# Designing a minibinder against a Sphingobacteriaceae plasmid stabilization protein

The target is a plasmid stabilization protein from Sphingobacteriaceae, or possibly one domain of it: MEFEIIWTKKALTTFNDRIEYLQIHFNEKEIFHFTQRVSKTLNTIKYNPLIFRKSQILNNVYNGLIIKQVSVIYRVKDDSNLIELLAFIDNRQKPNKRLS

The starting minibinder, our first running best, is: MNRPWRIREIDEENIERFIRILARFVGKSPEEVKREVERLVEKKGVSYDNLYYIKFAIIEAMEQGGLSPAEAFREVIRSL

Predicted structure:
């Protein structure tokens, strides 16, 4: 069964943060690859939401790897067939700082 | 264009940031891109969900059609 993906405000803000960083520091090829990886990861999550690592701290929250440096944090709501994108995070930063 | 996603809440700051992101990617001014986006919303009833999809659609058009970013943007905008 296919889940519906909903973007939260924080997910949009942090998604923009990641792309803006890439636009300043990298070339269009790297931005192209990042966007492709986001699309693939979200598609994977839509069809198999439990495939990625489950959070040990937050209930029904998972960490979907996009590229080495960036993951998407999402919550699965089985009752509603919904996936909430909570944030795009820099994997080199502390998790609680990214979630606050 | 496939739109399997929804945005929970429209945020003007994130939209403005996204417009600047798009403008840089396609080599246009933020004001020109903003005007095109506003025209789509008003004339075609395009939701802001479609705006976030535009970047992903541009990538797909570049990959599958061999288009430059500017060419892909024009093609995607026309298809809406």
């Amino acid at each position: 069964m296919e889940f519906e993906i909903i973007w939260t405000k924080k997910a949009l803000t942090t998604f923009n943060d990641r792309i803006e960083y890439l636009q300043i520091h990298f070339n269009e090829k790297e931005i192209f690859h990042f966007t492709q990886r986001v699309s693939k990861t979200l598609n994977t999550i839509k069809y198999n939401p439990l495939i990625f690592r489950k959070s040990q701290i937050l209930n029904n929250v998972y960490n979907g790897l996009i590229i080495k440096q960036v993951s998407v944090i999402y919550r699965v709501k089985d009752d509603s067939n919904l996936i909430e994108l909570l944030a795009f995070i820099d994997n080199r930063q502390k998790p609680n700082k990214r979630l606050s | 264009m496939n739109r399997p996603w929804r945005i929970r809440e429209i945020d003007e700051e994130n939209i403005e940031r996204f417009i600047r992101i798009l403008a840089r990617f396609v080599g246009k001014s933020p004001e020109e891109v903003k005007r095109e986006v506003e025209r789509l919303v008003e004339k075609k009833g395009v939701s802001y969900d479609n705006l976030y999809y535009i970047k992903f659609a541009i990538i797909e058009a570049m990959e599958q059609g061999g288009l430059s970013p500017a060419e892909a943007f024009r093609e995607v905008i026309r298809s809406l």

All structures and binding effects here are predicted rather than measured, and may be mistaken.

1. What happens with R6K + R17Y? Predicted binding is much weaker, and no reliable pose emerges. Binder R6, in the opening loop, had a salt bridge to target E4, while R17, in helix 1, paired with target D17 and E20. Lysine keeps its charge but tyrosine is neutral, so the second replacement is the likelier cause.

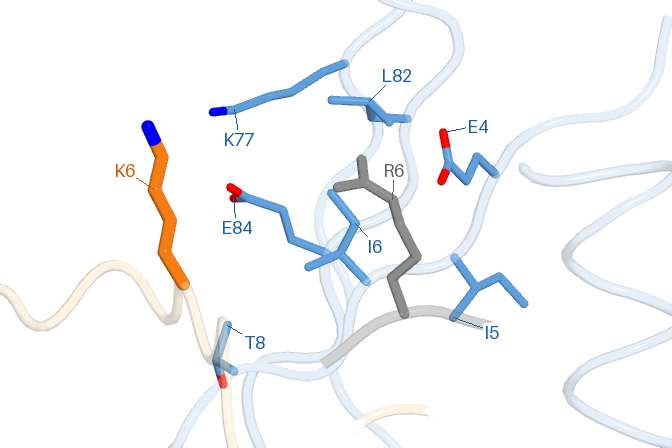
R6K laid onto the earlier pose near target E4, I5 and I6, with the old side chain gray, the new one orange and target residues blue. Here and below, any dashes link polar atoms that lie close in one sampled model; the text counts only contacts that most of the models share.

2. How does R6Q + F56R fare? The modelled interface deteriorates sharply, leaving the placement uncertain. Glutamine cannot keep the salt bridge to target E4. Binder F56, in helix 3, lay against target F15, T35, V38 and S39, a largely nonpolar patch that probably suits arginine poorly.

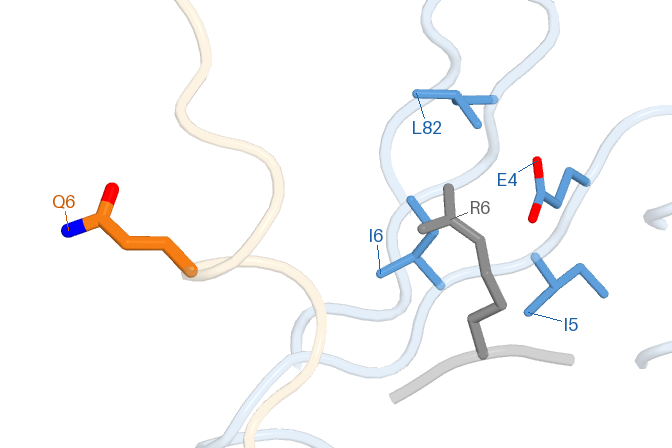
R6Q laid onto the earlier pose near target E4, I5 and I6.

3. What does R24K + I59V do? Predicted affinity rises, making this the running best. In helix 1, lysine keeps arginine's hydrogen bond to the backbone of target Q23. In helix 3, valine still meets target F32 and T35 and adds Q36, while binder K55 gains a hydrogen bond to T35. The smaller side chain may let the helix settle better, though neither replacement is tested alone.

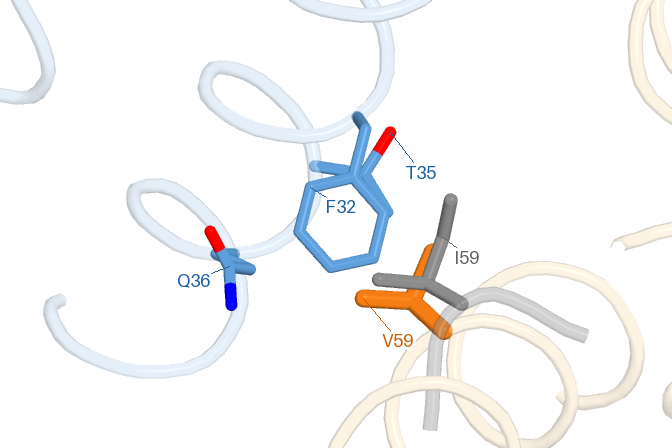
I59V beside target F32, T35 and Q36.

4. Where does R8K + F25Y lead? Predicted binding is weaker. At binder loop position 8, lysine retains the salt bridge to target E84 but trades packing against T8 and E84 for I6. In helix 1, Y25 touches target I31 but no longer F32, and binder K55 loses its hydrogen bond. Even conservative replacements seem able to loosen the fit.

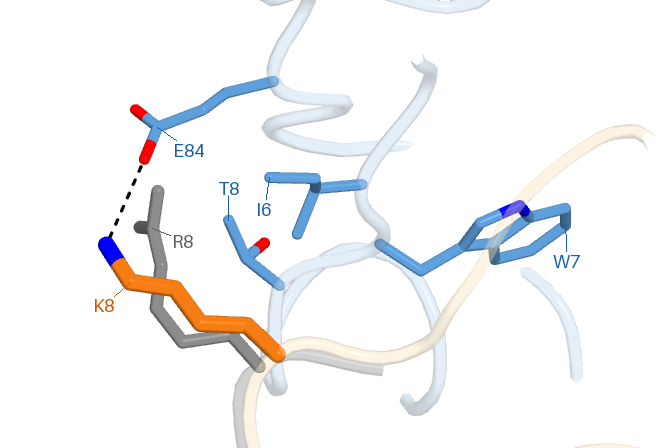
R8K beside target I6, W7, T8 and E84.

5. What comes of P4T + F56H? Predicted affinity falls steeply, with no dependable pose. The binder's loop residue P4 only grazed the target, although its rigidity may have mattered. Histidine puts a smaller, more polar ring where F56 met target F15 and V38, plausibly giving up hydrophobic packing.

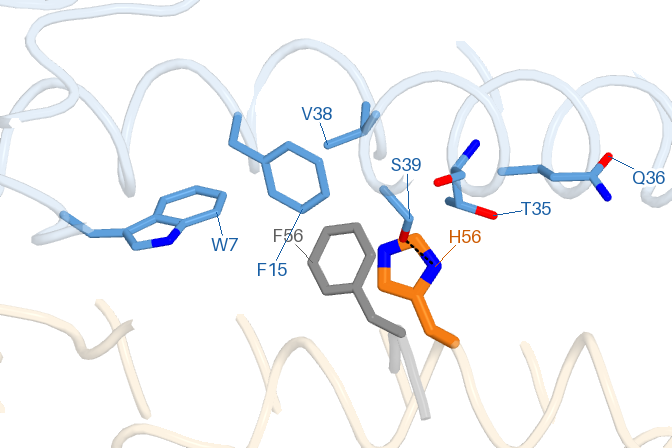
F56H among target W7, F15, T35, V38 and S39.

6. And R17A + F56W? The model cannot place this mutant with confidence, and predicted binding is far weaker. Alanine removes the binder's salt bridges to target D17 and E20, while tryptophan may be too bulky for the space F56 filled. Either could account for the result.

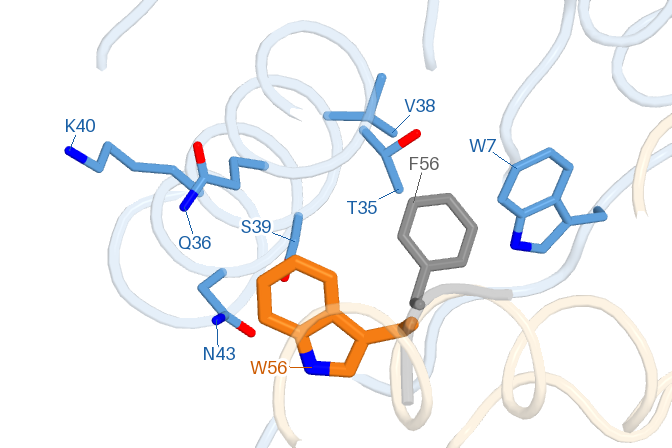
F56W laid onto the earlier pose near target W7, T35, V38 and S39.

7. What is the effect of F56Y + M62L? The modelled interface deteriorates greatly and has no settled arrangement. Tyrosine brings a hydroxyl that may lack a partner near target F15 and V38. Farther along helix 3, branched leucine may fit target F32 less well than flexible methionine did.

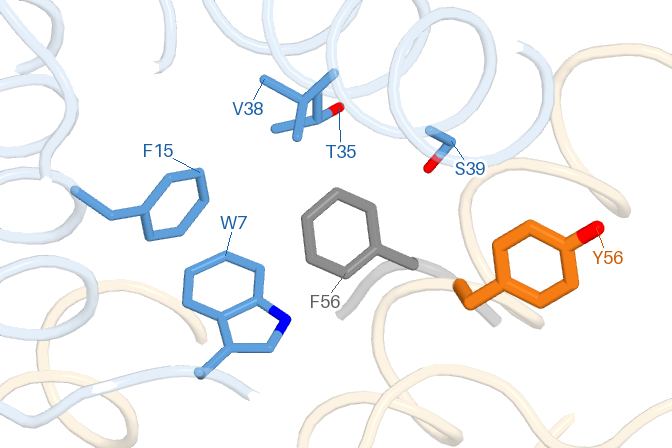
F56Y among target W7, F15, T35, V38 and S39.

8. How about R8F + R17T? Predicted affinity falls, and the binder adopts a different pose. The arginines reached separate acidic sites, target E84 and the D17/E20 pair, whereas neither new residue keeps a steady contact. This suggests that the charge pairs help orient the binder.

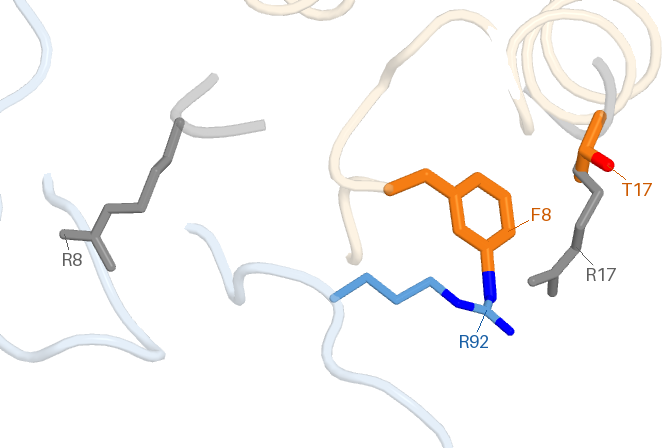
R8F + R17T, with the old binder laid onto the new pose and target R92 drawn.

9. What follows from F25Y + E63V? Predicted binding becomes much weaker, without a trustworthy pose. Binder F25 rested on target I31 and F32, while E63, in helix 3, only brushed Q36. Mutant 4 held a pose with F25Y, so valine may add to the damage, but such a faint contact does not explain how.

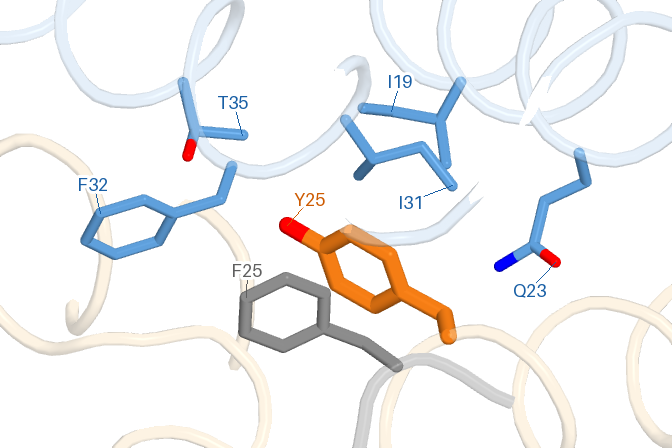
F25Y near target Q23, I31 and F32.

10. What does N14S + F25S bring? There is a large fall in predicted affinity, and the binder's position is unresolved. Binder N14, in helix 1, hydrogen-bonded to target T13 and N16, which serine may be too short to reach. Serine at 25 also gives up the ring that covered target I31 and F32.

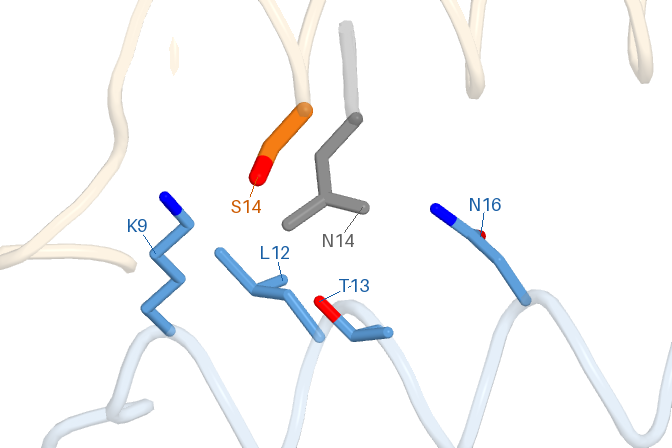
N14S near target L12, T13 and N16.

11. How does Y52F + K55L turn out? The modelled interface improves greatly, and this becomes the running best. In helix 3, binder F52 stays on target L12 but loses tyrosine's contact with F15 and hydrogen bond to N16. L55 gives up lysine's hydrogen bond to target T35 and contact with I19, instead packing against F15 and T35. Together they suggest that nonpolar surface is worth more here than those hydrogen bonds.

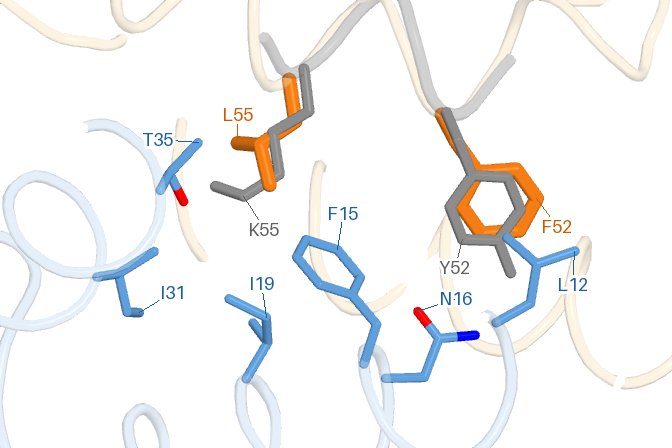
Y52F + K55L among target L12, F15, N16, I19 and T35.

12. What changes with D11S + F52M? Predicted binding is far weaker. Serine loses the binder loop's contact with target K9, along with a charge that complemented it. M52 reaches target W7 and F15 as well as L12, yet binder N14 loses its hold on target T13. Touching more residues need not mean a better fit.

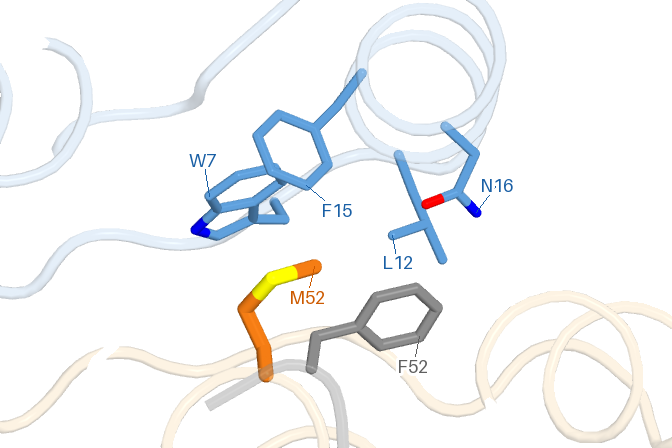
F52M among target W7, L12, F15 and N16.

13. What about R6K + K24Y? Predicted affinity rises, giving a new running best. Binder K6 preserves the salt bridge to target E4 and the backbone hydrogen bonds to I5 and W7, which casts further suspicion on R17Y in mutant 1. Y24 drops the hydrogen bond to target Q23 but spreads across Q23, N27, E28 and I31. That broader cover plausibly outweighs binder I21 losing touch with Q23.

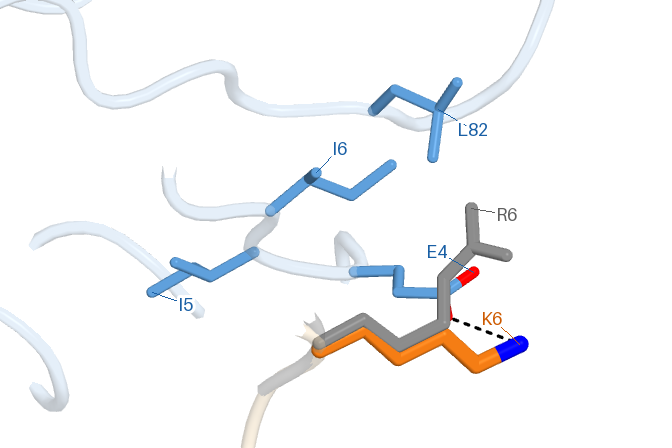
R6K beside target E4, I5 and I6.

14. How does the binder respond to W5V + K6H? The modelled interface deteriorates. Binder W5 lay against target I5, W7 and L42, whereas the small valine finds no lasting contact. H6 merely skims target I6 and W7, without lysine's salt bridge or backbone hydrogen bonds. The loop appears to lose its grip on the target strand.

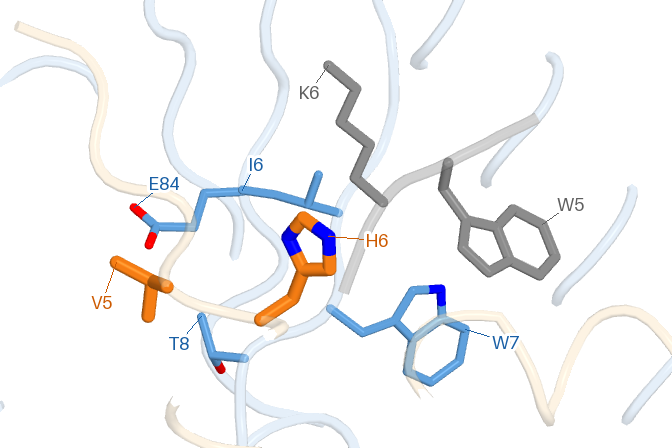
W5V + K6H, with the old binder laid onto the new pose near target I6, W7, T8 and E84.

15. What results from I10L + R39E? Predicted binding is stronger, and both replacements join the running best. Binder loop residue 10 only grazes target L12 before and after, and residue 39, in helix 2, has no steady target contact. Their own contacts leave the gain unexplained, but binder F18 now packs against target L12, F15 and N16, suggesting an indirect adjustment.

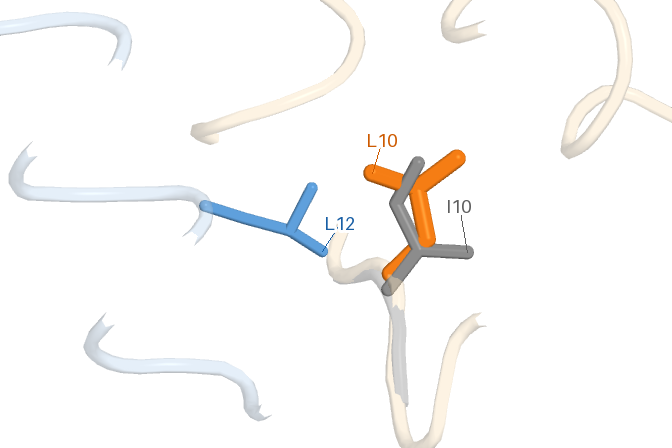
I10L beside target L12.

16. What happens with E9G + Y24K? Predicted affinity falls. Glycine removes the binder loop's salt bridge to target K9, and binder D11 also loses its packing there. K24 recovers the hydrogen bond to target Q23 but abandons N27, E28 and I31. As in mutant 11, a regained or retained hydrogen bond may matter less than good packing, though the lost charge could also be responsible.

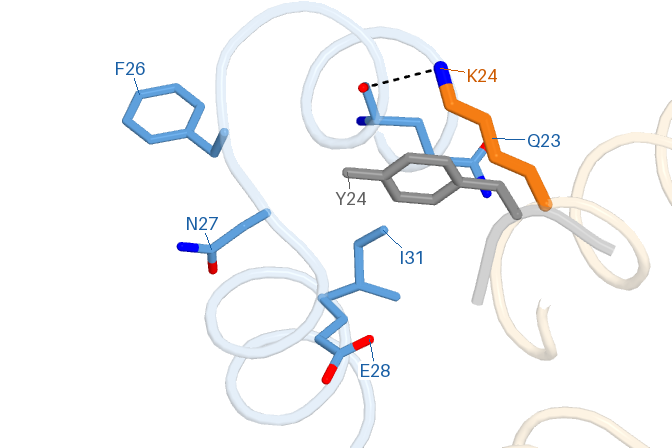
Y24K near target Q23, N27, E28 and I31.

The overall best is mutant 15, with far stronger predicted binding than the start. It carries R6K + I10L + R24Y + R39E + Y52F + K55L + I59V: MNRPWKIRELDEENIERFIRILAYFVGKSPEEVKREVEELVEKKGVSYDNLFYILFAIVEAMEQGGLSPAEAFREVIRSL

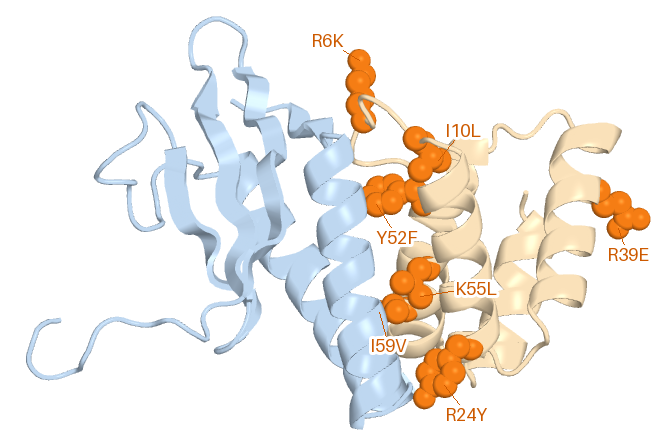
The final complex, with the target pale blue, the binder pale orange and side chains that differ from the start as orange spheres.

The predictions favor a nonpolar binder core: F18, F52, L55 and F56 over target W7, L12, F15, T35 and V38, then F25, V59 and M62 around target F32, and a broad Y24 reaching N27, E28 and I31. In the opening loop, they favor a large W5 and backbone pairing with target I5 and W7.

Around that core, the favored side chains are charged or polar: lysine or arginine at binder position 6 for target E4, R8 for E84, R17 for D17 and E20, acidic E9 and D11 for K9, and N14 for T13 and N16.

The predictions argue against neutralizing those charges, shrinking W5, adding polarity at binder position 25 or replacing F56, even with another aromatic residue. Because every replacement came paired with another, these preferences remain inferences for any single position.